# Fitting a nanobody to a ThiS family protein

The site on this ThiS family protein from Syntrophus posed a mixed chemical problem. A binder had to cover greasy strand side chains, satisfy exposed backbone groups, and accommodate loops carrying both acids and bases.

Target sequence: MSIKLLLVDRLSHLTKGKTMFEVSGKTLGECLNALVNRAPGLKQTLFDKSGSQLQDNILVMVNKKDAGAEGLEKTLTDEDVIYVAMMSQH

Starting nanobody: EVQLVESGGGLVQPGGSLRLSCAASGGTSSSYIMGWFRQAPGKEREFVAAINTGNGATAYADSVKGRFTISADNSKNTAYLQMNSLKPEDTAVYYCAKLKRVGPPDWGQGTLVTVSS

Modelled complex:
Amino acid sequence: MSIKLLLVDRLSHLTKGKTMFEVSGKTLGECLNALVNRAPGLKQTLFDKSGSQLQDNILVMVNKKDAGAEGLEKTLTDEDVIYVAMMSQH
Amino acid sequence: EVQLVESGGGLVQPGGSLRLSCAASGGTSSSYIMGWFRQAPGKEREFVAAINTGNGATAYADSVKGRFTISADNSKNTAYLQMNSLKPEDTAVYYCAKLKRVGPPDWGQGTLVTVSS
């Protein structure tokens, strides 16, 4: 299953301007791992050193109409779009 | 249960401005992430902007960066979206959202913004 993932705001600077990725995965966590496999420069920005936790300033959103549980185990359909943003103060 | 009430939508000419408001009530968190998505007819809801009400950090969709500004007034539990230099492609129902760091948002009911001559 291939899911559209969009990098928002500052994250595209780490991929030389590429903002859209098609990633494989059944859950948010699997899709983020697939993203990092394709764009390894994102790994230290998105995840801590252990690779198991997202950095505190990373927002991972799914454009669903219905409210749902949070977490990387959230399951997805091929109609879902993931938005990944790095929140910043200025 | 959190309640989100949007206001400020309407009809505006290209190049014009609007300010959307989203008042949040209920809920238990002292700080949270508020945001806006929008949905044009026949399209999926798409991310517009988000603000962390605790530290003021923000993020914007590339399509609105430089034209839209999100802000918050914590004394009123209200987030604002200032929309400048509006274009016809900004026409959509704008949904306020209480955002989770990971997962789908909690949604408001939406307010229509139409940008047309």

All structures and binding effects here came from computation, not measurement. Numbering is sequential along each chain rather than by an antibody scheme. Swaps were always in the binder, each step starting from the incumbent, the best design so far.

## Step 1: K100F+V102W

In CDR3, Lys100 lay against target Glu70, while Val102 contacted target Val60, Gly71 and Leu72. Predicted interaction was disfavoured. Phe100 found no steady partner, and Trp102 touched target Leu54 and Gly71 but lost the backbone bond to Gly71, perhaps through bulk.

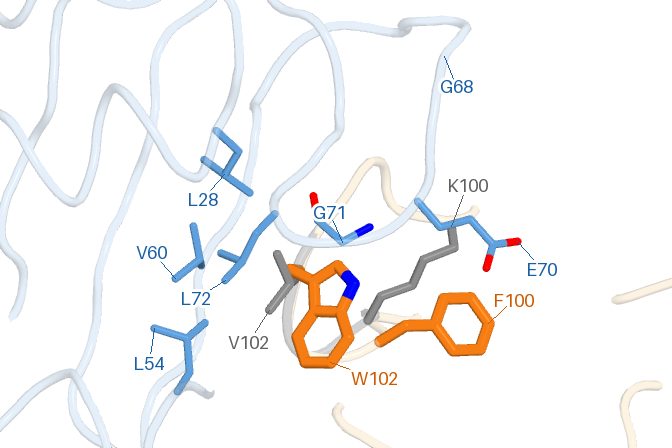
V102W and K100F near target Leu54, Glu70 and Gly71, with old side chains gray, new ones orange and target residues blue. Only one of the repeated predictions is pictured each time, with dashes for its possible hydrogen bonds; the description keeps to bonds found in a majority of the models.

## Step 2: N55D+G56S+A59D+P105A

In CDR2, Asn55 hydrogen-bonded to target Gln89, Gly56 grazed target Ser88 and Gln89, and Ala59 sat near target Asp9. CDR3's Pro105 brushed target Val62. Modelled engagement was greatly reduced, with no reliable placement. An acid beside target Asp9 was one plausible cause.

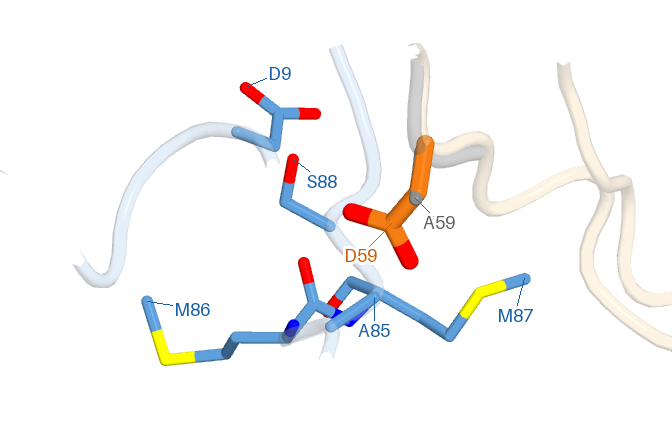
A59D laid onto the earlier pose, near target Asp9 and Met87.

## Step 3: T58I+V102L+G103S

Thr58, Val102 and Gly103 paired backbones with target Ser88, Gly71 and Val60, respectively. The swaps sharply decreased predicted affinity. Ile58 kept its bond, but positions 101 to 103 lost their backbone pairing, suggesting that CDR3 no longer fitted.

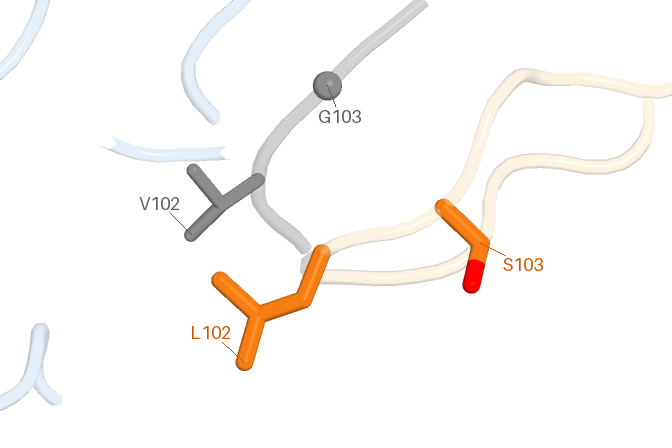
V102L and G103S, with the old binder laid onto the new pose and no target residue near enough to draw.

## Step 4: A50R+L99D+G103R

Ala50 touched target Met87, Leu99 covered target Leu59 and Met61, and Gly103 bonded to target Val60. The computed result was a large loss, without a dependable pose. Charges probably suited this greasy surface poorly.

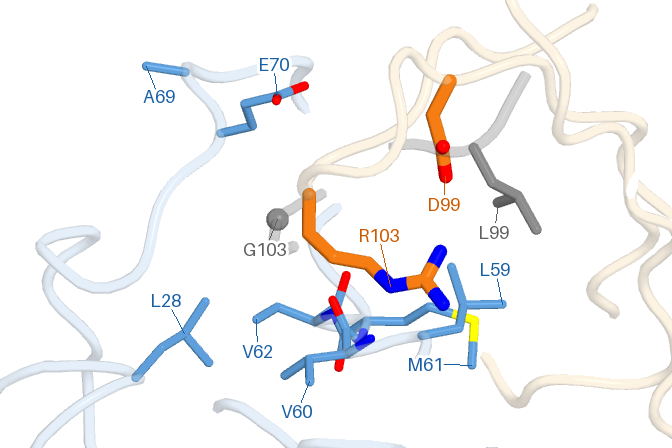
G103R and L99D laid onto the earlier pose, near target Leu59, Val60 and Met61.

## Step 5: S30G+P104G

CDR1's Ser30 had no steady partner, and Pro104 rested on target Gly68 and Lys74. Expected binding was essentially unaltered, and the incumbent stayed. Gly30 remained free and Gly104 only skimmed the target, so the proline's packing seemed dispensable.

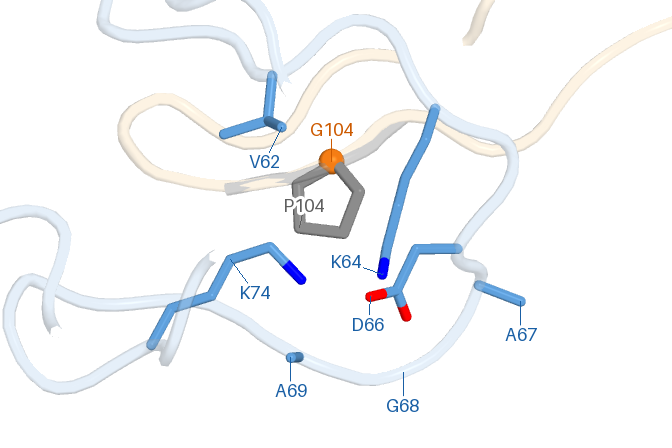
P104G near target Gly68 and Lys74.

## Step 6: A57Q+G103K

Ala57 contacted target Met87 and Ser88, while Gly103 paired with target Val60. The swaps were predicted to hinder binding severely. Gln57 additionally reached target Gln89, but Lys103 traded its backbone bond for contact with target Glu70, the likelier source of harm.

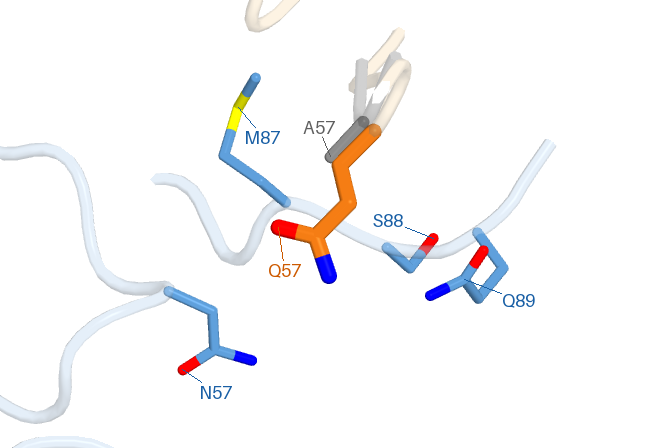
A57Q beside target Met87, Ser88 and Gln89.

## Step 7: N55T+L99G

Asn55 bonded to and lay against target Gln89, and Leu99 covered target Leu59 and Met61. Predicted interaction was favoured, and this became the incumbent. Thr55 kept the bond, while Gly99 had no steady contact. Lys100 gained a salt bridge to target Glu70, and Arg101 reached target Ile58. Glycine may have let CDR3 settle, though neither swap was tested alone.

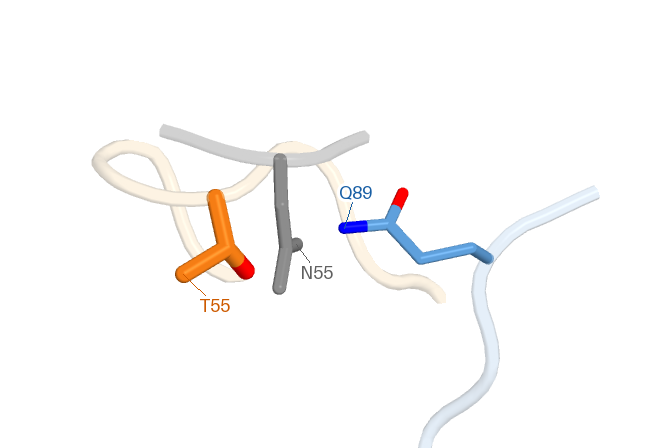
N55T beside target Gln89.

## Step 8: A59R+K100S

Ala59 rested on target Met87, and Lys100 bridged to target Glu70. Modelled engagement fell steeply, leaving no trustworthy pose. Serine could not keep the bridge, and since both charges tried at binder position 59 accompanied failed placement, space there may have been limited.

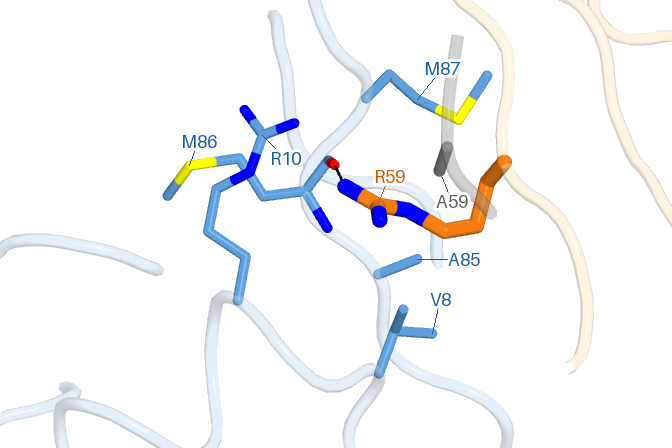
A59R near target Val8, Arg10 and Met87.

## Step 9: I33L+T55V+G56Y+T58R

Ile33 covered target Leu59, Met61 and Met87. Thr55 and Gly56 met target Gln89, and Thr58 paired with target Ser88. The swaps decreased predicted affinity. These contacts all persisted, leaving the loss unexplained.

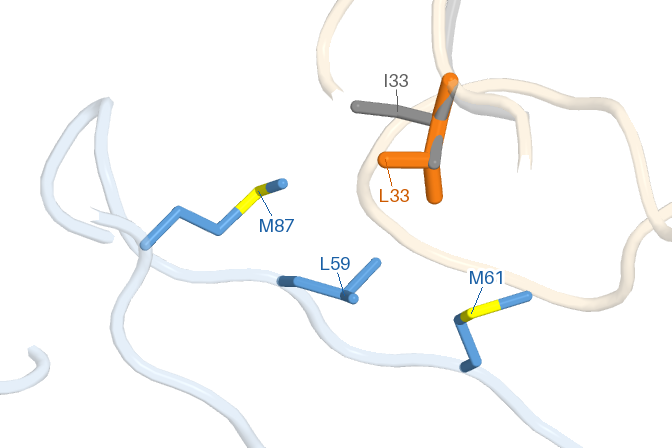
I33L against target Leu59, Met61 and Met87.

## Step 10: T58L+K100L+P104L+P105A

Thr58 paired with target Ser88, Lys100 bridged to target Glu70, and Pro104 and Pro105 touched target Lys74 and Met61, respectively. The computed result was a loss. Leu58 added target His90, but the three new CDR3 residues made only glancing contacts, which probably outweighed that gain.

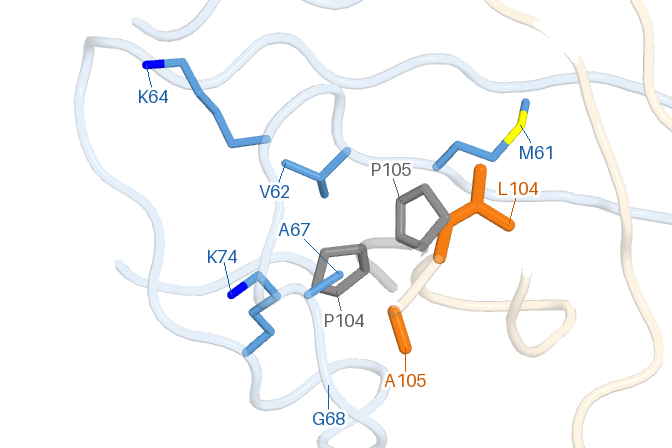
P104L and P105A near target Met61, Gly68 and Lys74.

## Step 11: I33Y+G103T

Ile33 covered target Leu59, Met61 and Met87, and Gly103 now paired with both target Val60 and Val62. Expected binding was diminished. Tyr33 lost target Met87, and Thr103 lost the Val62 bond, its side chain possibly holding the backbones apart.

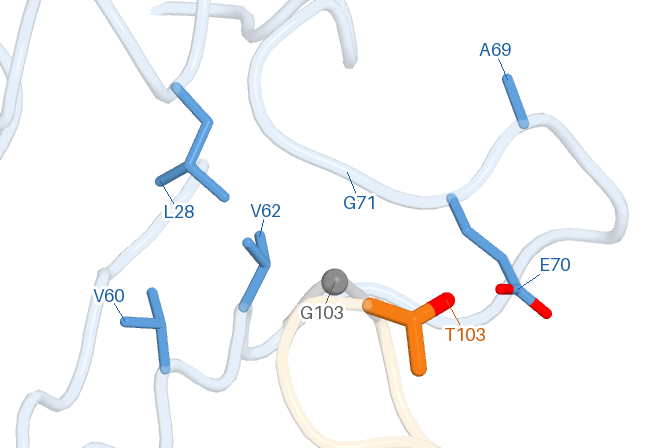
G103T near target Val60, Val62 and Glu70.

## Step 12: T55N+A57L+P104G

Thr55 bonded to target Gln89, Ala57 touched target Met87 and Ser88, and Pro104 touched target Lys74. The swaps were predicted to help binding and were carried forward. Asn55 had no steady partner, but Leu57 extended to target Gln89, and framework Trp107 engaged target Asn63. Since P104G had been neutral alongside S30G, leucine's wider coverage was a plausible contributor.

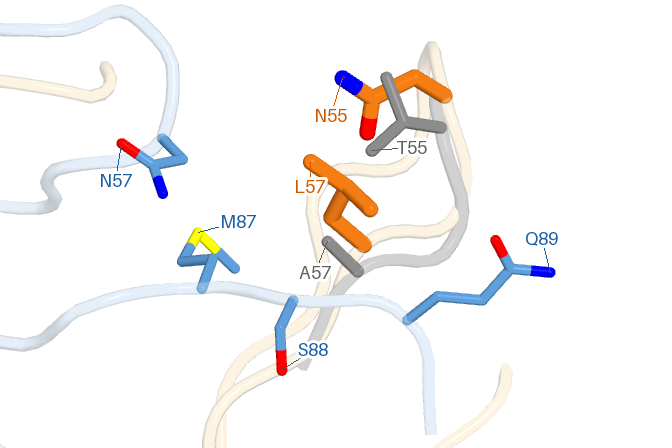
A57L and T55N beside target Met87, Ser88 and Gln89.

## Step 13: S30R+L57R+G104S+P105G

Ser30 was free, Leu57 covered target Met87 to Gln89, Gly104 skimmed target Lys74, and Pro105 touched target Met61. Predicted interaction was disfavoured. Arg57 bridged to target Asp56, and Ser104 bonded to target Glu70 and Lys74, but positions 57 and 105 lost their methionine contacts. The polar gains apparently did not repay that packing.

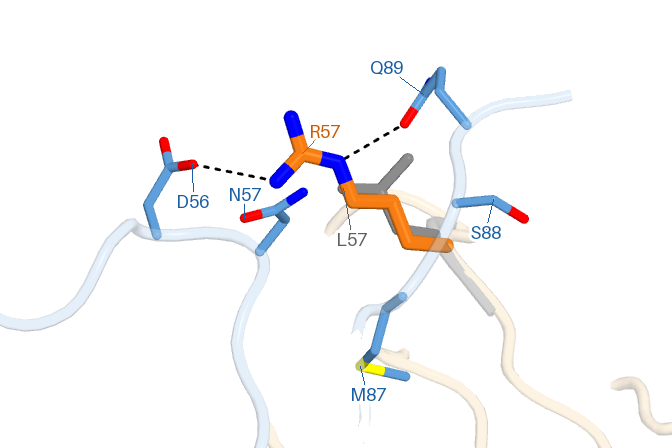
L57R near target Asp56 and Met87.

## Step 14: I33V+A97M+G103R+G104T

Ile33 covered target Leu59 and Met87, Ala97 grazed target Met61, Gly103 paired with target Val60 and Val62, and Gly104 skimmed target Lys74. Modelled engagement was much reduced. Met97 and Thr104 gained contacts, but Val33 lost target Met87 and Arg103 lost the Val62 bond, again suggesting crowding at 103.

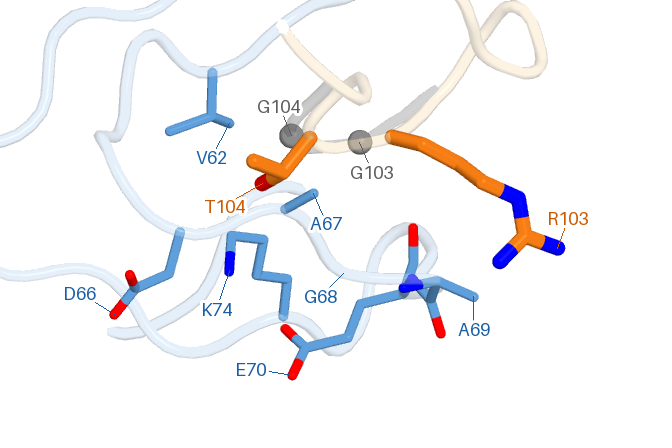
G103R and G104T near target Val62, Ala67 and Lys74.

## Step 15: K100V+R101Q+V102G+G104A

Lys100 and Gly104 touched the target only lightly. Arg101 bonded to the backbone of target Gln55, Ile58 and Val60, and Val102 contacted target Leu54, Val60 and Gly71. The swaps greatly decreased predicted affinity. Gln101 kept only the Ile58 bond, and Gly102 took over pairing with target Val60 as Gly103 lost both bonds. The loop had apparently slipped register.

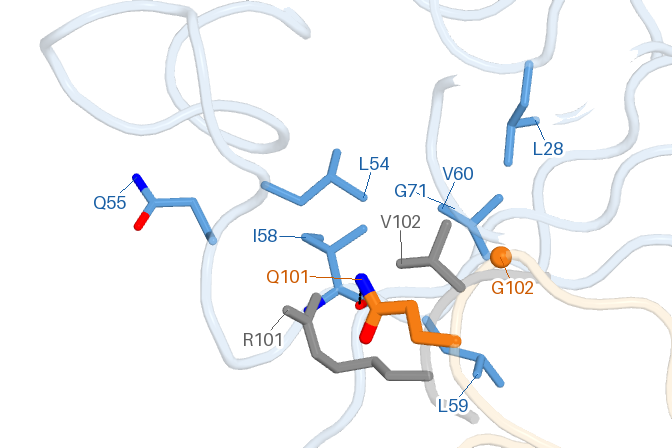
R101Q and V102G near target Leu54, Gln55, Ile58 and Val60.

## Step 16: G103V+P105L

Gly103 paired with target Val60 and Val62, and Pro105 rested on target Met61. The computed result was a loss. Leu105 kept its packing and picked up the Val62 bond that Val103 dropped. A side chain at 103 again looked costly, even with that bond replaced.

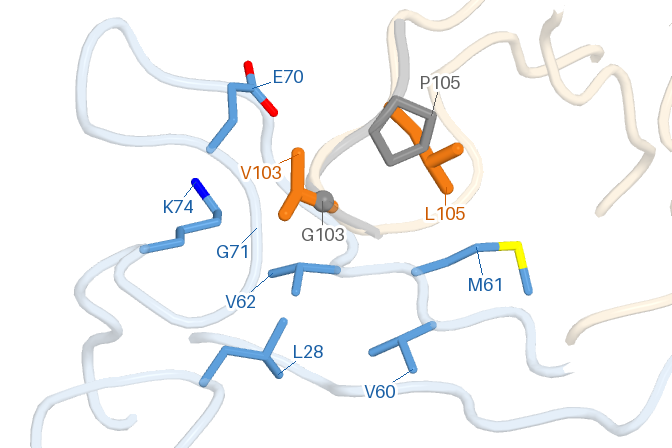
G103V and P105L near target Val60, Met61 and Val62.

## Step 17: S31E+G54R+K100E+P105A

Ser31 and Gly54 had no steady partners, Lys100 grazed target Leu59, and Pro105 rested on target Met61. Expected binding was improved, giving a new incumbent. Glu31 bridged to target Lys65, Arg54 stayed free, and Glu100 lay against target Glu70 despite their like charges. Ala105 kept its packing and paired with the backbone of target Val62 and Lys65, plausibly because alanine has the amide hydrogen that proline lacks. P105A had also appeared in losing combinations, so credit remained shared.

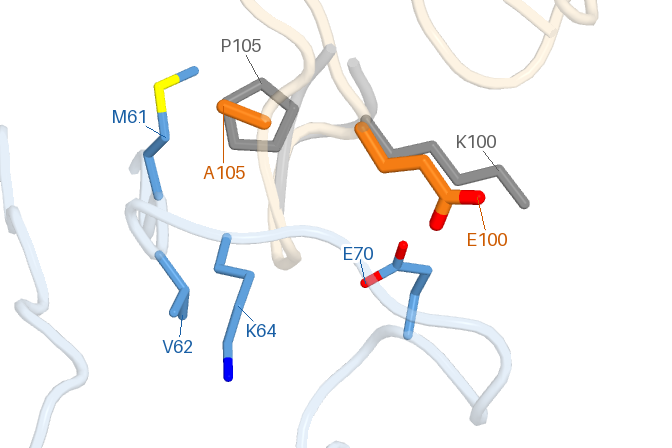
P105A and K100E near target Met61, Val62 and Glu70.

## The resulting design

The best design carried S31E+G54R+A57L+L99G+K100E+P104G+P105A. Its predicted binding was far better than the start's, with a confidently modelled interface.

Final nanobody: EVQLVESGGGLVQPGGSLRLSCAASGGTSSEYIMGWFRQAPGKEREFVAAINTRNGLTAYADSVKGRFTISADNSKNTAYLQMNSLKPEDTAVYYCAKGERVGGADWGQGTLVTVSS

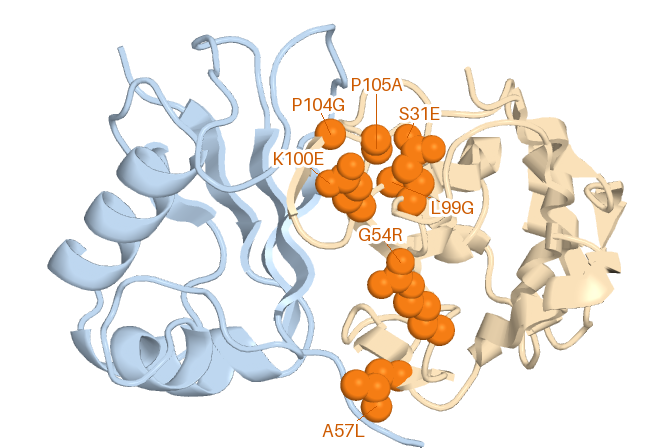
The final complex, with the target pale blue, the binder pale orange and changed side chains as orange spheres.

## What this target wants

The predictions favoured a CDR3 paired closely with the backbone of target Val60 and Val62. Binder Arg101 supplied reach and hydrogen bonds, Val102 compact hydrophobic packing, and Gly103 a close approach. Every variant with a side chain at 103 lost, although other swaps always came with it. Glycine at 99 and 104 and alanine at 105 suited the best design.

Around that core, they favoured binder Ile33 on target Leu59, framework Phe37 on target Met61 and Tyr83, and Leu57 and a small Ala59 on target Met87, with Thr58 bonding to target Ser88. Charge fitted at the rim, where binder Glu31 met target Lys65 and binder Lys65 met target Asp9.

The predictions argued against charges at binder position 59, resizing Val102, shortening Arg101, and trading methionine packing for extra polar contacts.